A phenylalanine on one strand of the target, a GYF domain-containing protein from Alphaproteobacteria, lies against side chains from two helices of a 70-residue minibinder. We follow this binder one edit at a time, comparing each mutant with the current lead, which at first is the starting design. Every structure and every effect on binding here is a computed estimate, plausible perhaps, but not measured.

Target: MSVDAGQVRTWFVKVDGRVYGPYTSPQMRGYVSEGRVADYTLVSVERDGAWKPAADVEILASWIEDSRKVSQAAAETGDPANLLVITEVRSGVGEAVASVLKRYGETVDIVPGVWLVRARTTASALRNDLSHLLDREDRLFVVDASRDRSAWFNFATEADAKVRGLWGGNEAG

Starting binder: SEEEAQAADLRFAAALLVVLRAHRSDVVRNDAAHLILGIAEEWGLLGEPIFREVSRTKQRIIYRLFGPVS

In silico complex, binder last:
Amino acid sequence: MSVDAGQVRTWFVKVDGRVYGPYTSPQMRGYVSEGRVADYTLVSVERDGAWKPAADVEILASWIEDSRKVSQAAAETGDPANLLVITEVRSGVGEAVASVLKRYGETVDIVPGVWLVRARTTASALRNDLSHLLDREDRLFVVDASRDRSAWFNFATEADAKVRGLWGGNEAG
Amino acid sequence: SEEEAQAADLRFAAALLVVLRAHRSDVVRNDAAHLILGIAEEWGLLGEPIFREVSRTKQRIIYRLFGPVS
Repeated sequence: MSVDAGQVRTWFVKVDGRVYGPYTSPQMRGYVSEGRVADYTLVSVERDGAWKPAADVEILASWIEDSRKVSQAAAETGDPANLLVITEVRSGVGEAVASVLKRYGETVDIVPGVWLVRARTTASALRNDLSHLLDREDRLFVVDASRDRSAWFNFATEADAKVRGLWGGNEAG
Repeated sequence: SEEEAQAADLRFAAALLVVLRAHRSDVVRNDAAHLILGIAEEWGLLGEPIFREVSRTKQRIIYRLFGPVS
């Protein structure tokens, strides 16, 4: 997609058949940095134009990467994050996944294929490292749950105790 | 088998449903809903009540993220 640099660029996003916008380029960059516009989000510079994932639009891909780098630098110097890792791995590489997670920090098994990890990294960086172990048919979701005081319910008592241990390290334990 | 692949995908979707229901961030909740509905579409399940509810929840989230500021 090529757009004249001398024009005010407008952006549209399409989600579930609905078109939103127009947005200015500064608005769009902000949405990328906040994660509102993700790599899969369909975007266009025209309301009725060709829709592409944001990752396939060169300038947006660069903004996504810039945002990841800033977030990672902050994560490496700040308090450890509590990261929830959800997988469905059909190839039996689950032990390799657990080994990678343990290198990042304290890791708690919740149920098969689901872990909590306390580490100085971002969800994006952890997802990227884990993706190298996985095939295209495998499923992976990594989420930062650090700011959620109670991110679980309906878990077994022993899982609850383990999770409290990760958050309890920050309480006057 | 196809039944095993579907079961695995649905287990993953079920885990993400917990994220959709419990997480504070609309950005994270939207990502979870996106993946859930993608799985439902792959298996022709978008019409099932649970996935219709996910779709309605996602619509509310998307409006908060991209709709007019009030």

That phenylalanine is target F141. Binder helix 1 covers it along with I86, E88 and R139. Helix 2 meets F141, V143 and Y40, and helix 3 lies against a patch that includes V15, Y20 and R36.

## Mutant 1: H23K

Q: Binder H23, in the loop after helix 1, rests against target V143 and D148 and hydrogen-bonds to D148 and the D144 backbone. Does predicted binding survive H23K intact?

A: No, it weakens greatly. The mutant cannot be placed reliably on the target. A positive charge beside aspartates sounds attractive, but flexible lysine probably cannot reproduce the packing and hydrogen-bond geometry of the compact ring.

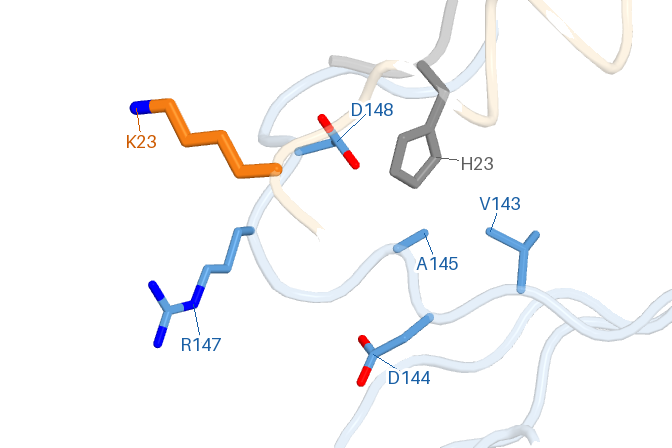
H23K laid onto the earlier pose near target V143, D144 and D148, with the old side chain gray, the new one orange and target residues blue. Only one of the repeated predictions is pictured each time, with dashes for its possible hydrogen bonds; the text goes by what most predictions agree on, which may be fewer bonds.

## Mutant 2: V19W

Q: Binder V19, in helix 1, only grazes target L84, I86 and F141. Is predicted binding lower or higher after V19W?

A: Neither; it is essentially the same, so valine stays. Tryptophan reaches target L84 and V143, and the binder shifts. Its tail gains contacts with target R18, V19 and Y20, while binder A15 leaves I86 and H23 leaves V143 and D144. The gains and losses may cancel.

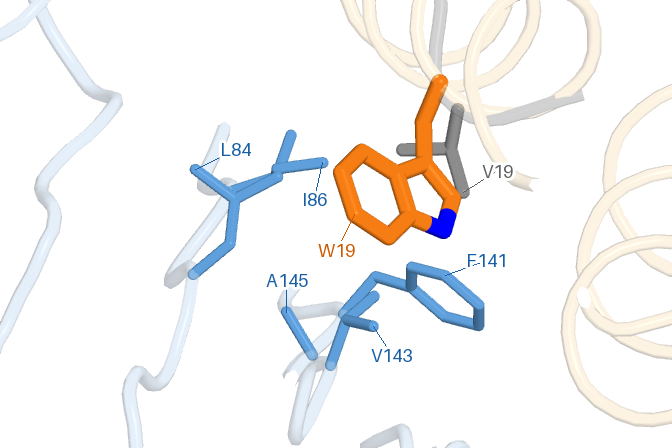
V19W near target L84, I86, F141 and V143, with the old binder laid onto the new pose.

## Mutant 3: V28T

Q: Binder V28, in helix 2, sits against target V143. What consequence does V28T have for modelled binding?

A: It becomes much weaker, and no dependable bound arrangement emerges. Threonine has nearly the shape of valine but exchanges a methyl for a hydroxyl. The likely cost is burying that polar group against a nonpolar partner.

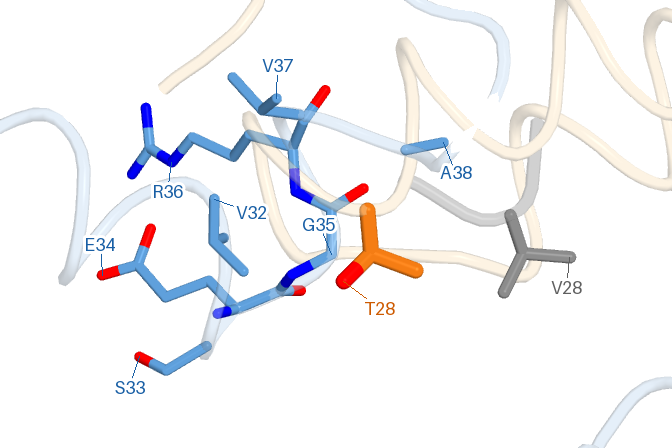
V28T laid onto the earlier pose, with target E34, G35, R36 and V37.

## Mutant 4: L16F

Q: Binder L16, in helix 1, nestles against target I86 and F141. Is L16F predicted to be deleterious to binding?

A: Yes, severely. The binder's position on the target becomes uncertain. Phenylalanine is also hydrophobic, so the trouble is presumably shape: a broad, rigid ring in a space that fits leucine.

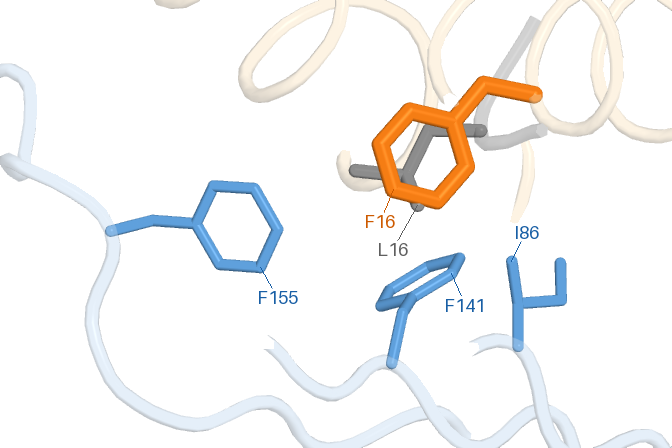
L16F with target I86, F141 and F155.

## Mutant 5: F66A

Q: Binder F66, in helix 3, sits among target V13, V15, Y20, Y23, Y31, R36 and V37, and its backbone hydrogen-bonds to Y23. What verdict describes the predicted binding consequence of F66A?

A: Decline, and a steep one. No trustworthy pose remains. Alanine could still offer the backbone hydrogen bond, which suggests that what matters is the ring filling this largely hydrophobic pocket.

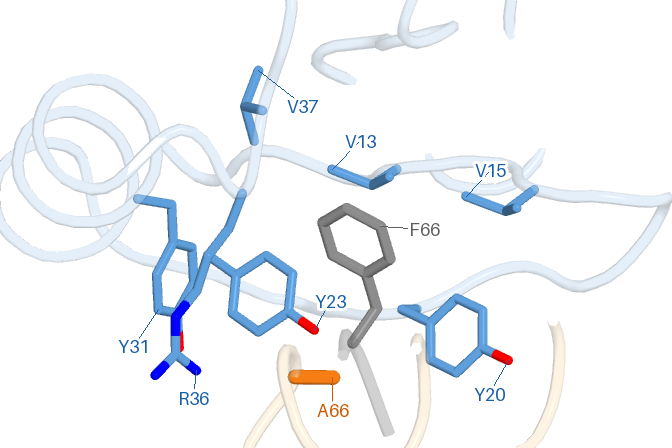
F66A among target V13, V15, Y20, Y23, Y31, R36 and V37.

## Mutant 6: I62V

Q: Binder I62, a helical turn before F66, touches target V15 and Y20. Which label fits the predicted effect of I62V: beneficial, detrimental or neutral?

A: Beneficial, by a wide margin, and this mutant becomes the current lead. Valine touches the same residues, so the contacts do not explain the gain. Possibly the shorter side chain lets helix 3 settle more comfortably.

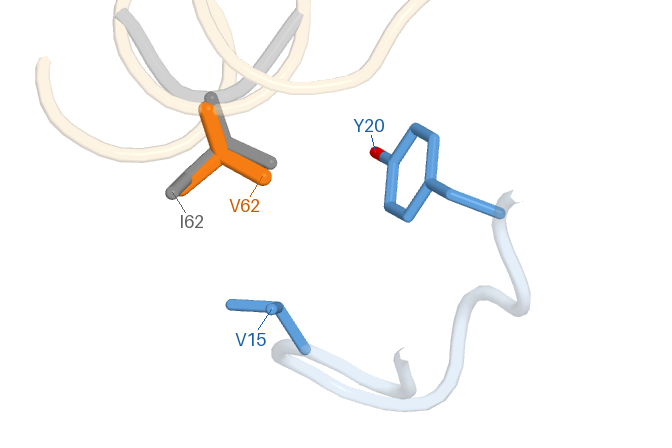
I62V with target V15 and Y20.

## Mutant 7: L16Y

Q: In the current lead, which now carries V62, binder L16 still lies against target I86 and F141. Does computed binding survive L16Y intact?

A: No, it weakens sharply, again leaving the binder without a reliable placement. Tyrosine and phenylalanine fare alike here, so their shared aromatic bulk is a likelier cause than the hydroxyl.

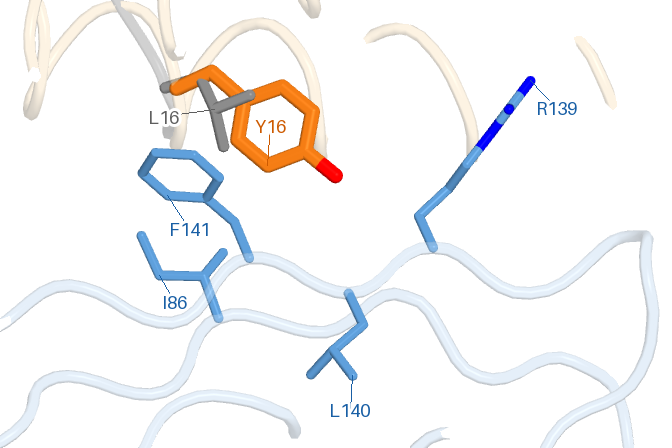
L16Y laid onto the earlier pose, with target I86, R139, L140 and F141.

## Mutant 8: R11Y

Q: Binder R11, in helix 1, lies along target E88 and forms a salt bridge with it. Is expected binding lower or higher after R11Y?

A: Lower. Tyrosine hydrogen-bonds to the backbone of target P112 instead. Binder A8 and S25 pick up contacts, but binder D9 comes close to the similarly charged E88, and H23 loses its hydrogen bonds. Arginine probably helps by balancing the negative charge in this corner.

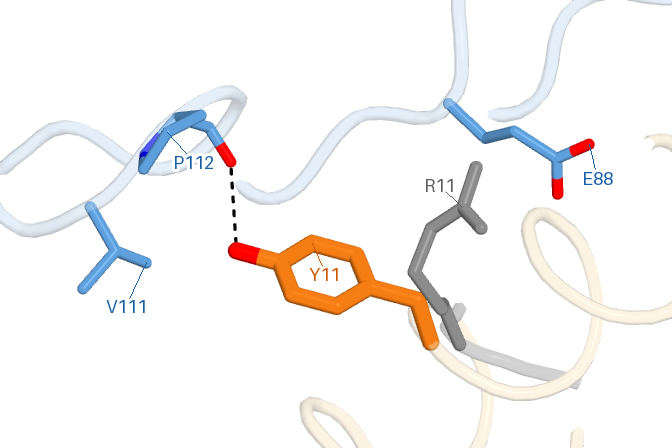
R11Y with target E88, V111 and P112.

## Mutant 9: D9F

Q: Binder D9, in helix 1, forms a salt bridge with target R139. What consequence does D9F have for predicted binding?

A: It becomes weaker. The ring hardly reaches R139. Elsewhere, binder V19 gains target V143 while F66 loses Y31. The simplest reading is that a charge pair has been given up for very little packing.

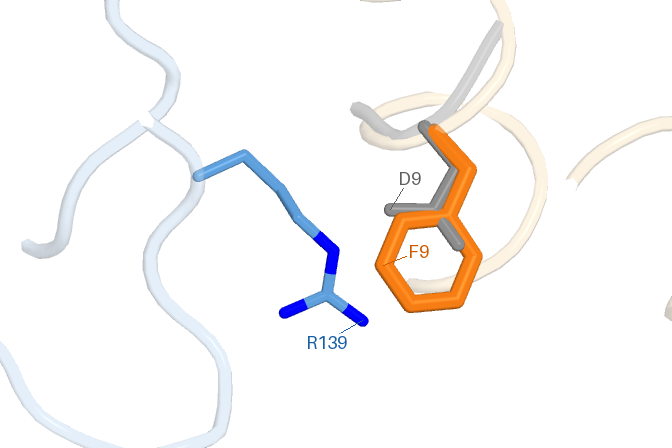
D9F beside target R139.

## Mutant 10: V19I

Q: In the current lead, binder V19 contacts target F141. Is V19I deleterious to modelled binding?

A: No, it is about neutral, and the current lead is unchanged. Isoleucine touches both I86 and F141, while binder A32 loses its contact with F141. Taken with the tryptophan mutant, this suggests a position that accepts larger hydrophobic groups without rewarding them.

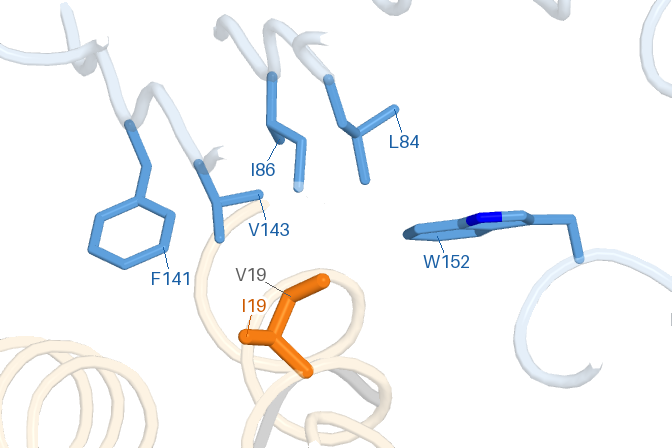
V19I with target L84, I86, F141 and V143.

## Mutant 11: D9Y

Q: Return to binder D9 and its charge pairing with target R139. What is the predicted binding consequence of D9Y?

A: Decline. Tyrosine does lie against R139, but binder L16 loses I86, and H23 loosens its hold on D144 and D148. Both aromatic replacements fall short of aspartate, which points to the negative charge as the useful feature.

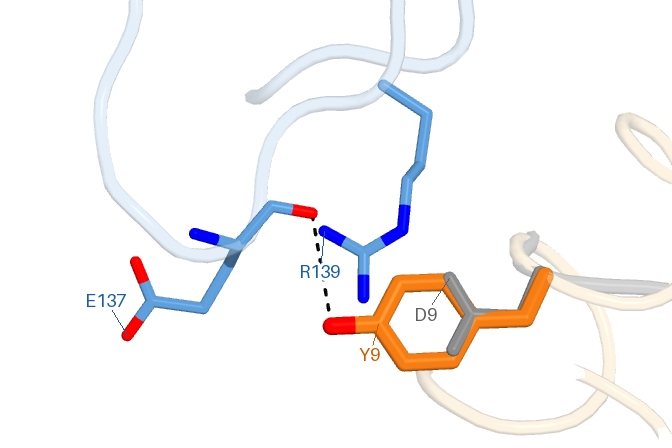
D9Y with target E137 and R139.

## Mutant 12: F12I

Q: Binder F12, in helix 1, spans target I86, E88, R139, L140 and F141. Is F12I predicted to be beneficial, detrimental or neutral?

A: Detrimental. Isoleucine touches I86, T87, E88 and R139 but misses L140 and F141. The binder moves, separating L16 from I86 and breaking the H23 hydrogen bonds. The reach of the flat ring seems necessary to cover both target strands.

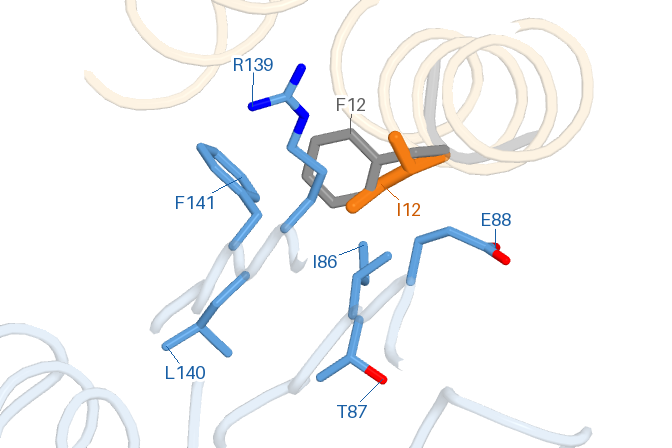
F12I with target I86, T87, E88, R139, L140 and F141.

## Mutant 13: V69P

Q: Binder V69, in the tail after helix 3, makes no lasting contact with the target. Does predicted binding survive V69P intact?

A: Yes, and it improves, so P69 joins V62 in the current lead. Proline settles against target R18 and Y20. Its ring restricts the backbone, which may lower the cost of ordering a loose tail while supplying a small nonpolar surface.

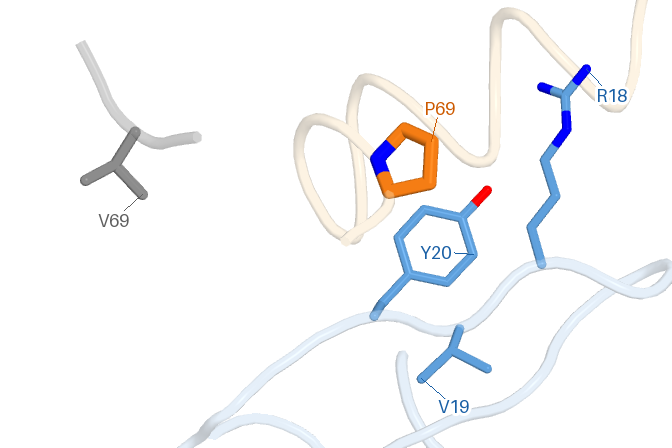
V69P near target R18, V19 and Y20, with the old binder laid onto the new pose.

## Mutant 14: A8Q

Q: Binder A8, in helix 1, just brushes target E88. Is computed binding lower or higher after A8Q?

A: Lower. Glutamine makes the same marginal contact, so the interface offers no clear explanation. Alanine's stronger preference for a helix might contribute, but that is conjecture.

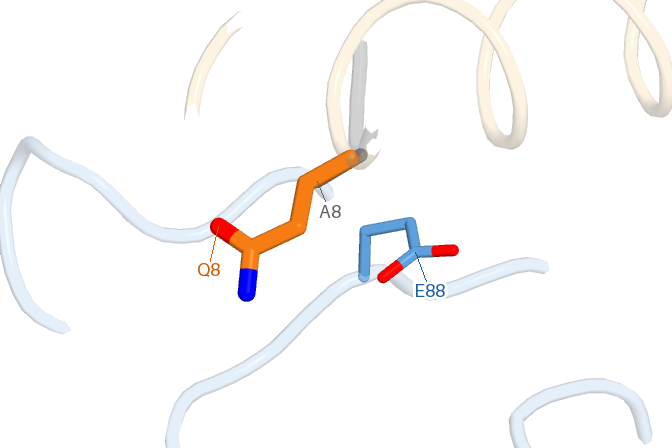
A8Q beside target E88.

## Mutant 15: L65F

Q: Binder L65, in helix 3, leans on target R36 and hydrogen-bonds to it through its own backbone. What consequence does L65F have for expected binding?

A: Essentially none, and leucine is retained. Phenylalanine preserves both interactions, although binder V27 loses touch with R36. A backbone bond needs no particular side chain, and either residue can apparently lie along the arginine.

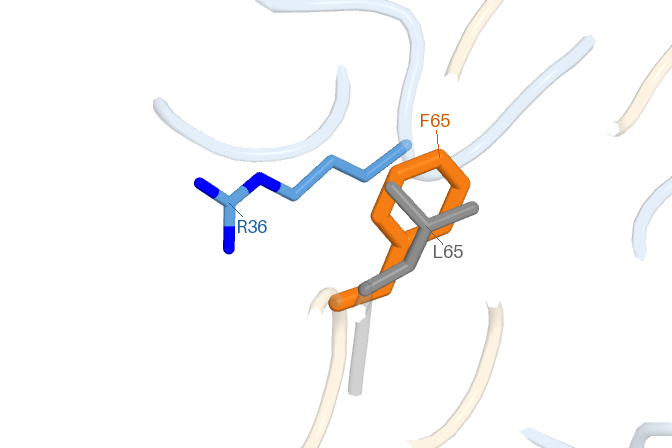
L65F beside target R36.

## Mutant 16: D31L

Q: Binder D31, in helix 2, hydrogen-bonds to target Y40 and touches both Y40 and F141. Is D31L deleterious to predicted binding?

A: Yes, deleterious. Leucine keeps only F141, and the binder repositions. Binder R24 gains a salt bridge to D148 and I39 reaches R139, but H34 leaves Y40, and F66 loses packing against Y23 and Y31. The aspartate's hydrogen bond probably helps hold the helices in register with the target.

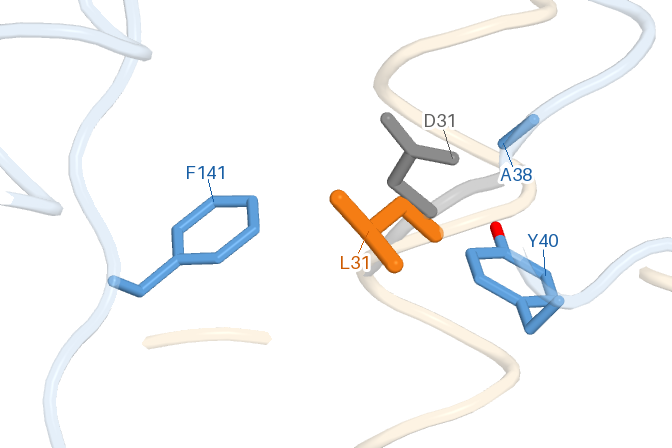
D31L with target A38, Y40 and F141.

## Mutant 17: F12L

Q: In the current lead, binder F12 covers target I86, T87, E88, R139, L140 and F141. Which verdict sums up the modelled effect of F12L on binding?

A: Decline, and a large one. Leucine retains only I86 and R139, and binder R11, L16 and H23 lose packing too. As with isoleucine, an aliphatic side chain appears unable to replace the broad aromatic face.

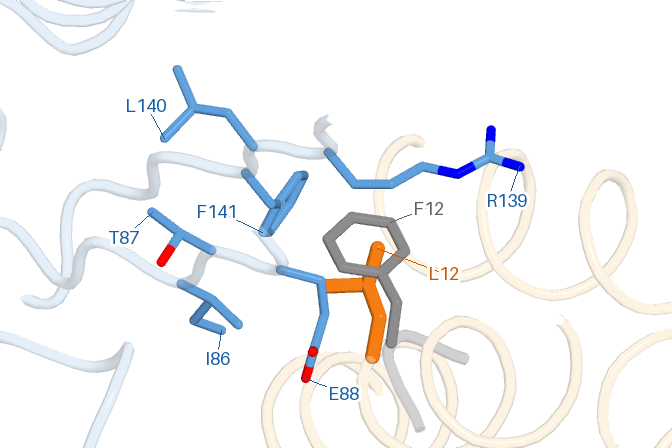
F12L with target I86, T87, E88, R139, L140 and F141.

## Mutant 18: A15K

Q: Binder A15, in helix 1, touches target I86. Which label suits the predicted effect of A15K: beneficial, detrimental or neutral?

A: Beneficial, and the edit is kept. Lysine maintains the I86 contact and adds a hydrogen bond to the T87 backbone and a salt bridge with E88, although binder E42 loses its bridge to R139. Lysine likely fits because its hydrocarbon stem covers nonpolar surface while its charged tip reaches polar partners.

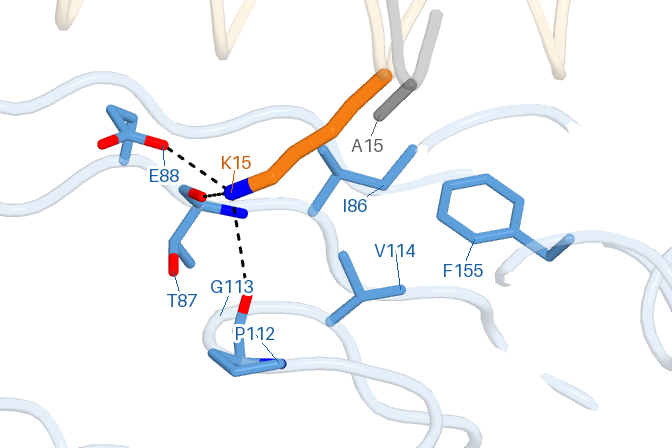
A15K with target I86, T87 and E88.

## What the target wants

The best design of the series carries I62V, V69P and A15K. It is predicted to bind far better than the starting design, with a confidently modelled interface.

Final binder: SEEEAQAADLRFAAKLLVVLRAHRSDVVRNDAAHLILGIAEEWGLLGEPIFREVSRTKQRIVYRLFGPPS

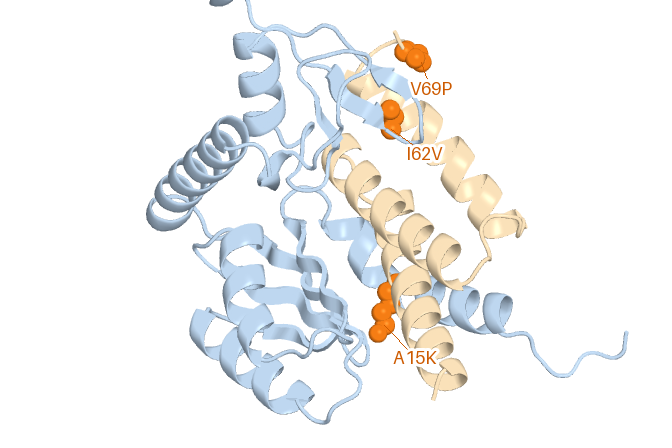
The whole final complex, with the target pale blue, the binder pale orange and the side chains changed by A15K, I62V and V69P as orange spheres.

The predictions favor two aromatic anchors on the binder: F12 across the target strands bearing I86 and F141, and F66 in the pocket lined by Y20, Y23 and Y31. Around these they favor modest aliphatic side chains, with L16 against target I86 and F141, V28 against V143, and V62 against V15 and Y20. Proline suits binder position 69, beside target R18 and Y20.

Among polar positions, they favor matched partners: binder D9 with target R139, R11 and K15 with E88, D31 with Y40, and H23 with D148. Binder positions 19 and 65 tolerate the larger hydrophobic residues tried, with no clear predicted gain.

They disfavor shrinking either anchor, putting an aromatic ring at binder position 16, and introducing threonine at 28, lysine at 23 or glutamine at 8. They also argue against trading the salt bridges and hydrogen bond at positions 9, 11 and 31 for hydrophobic bulk.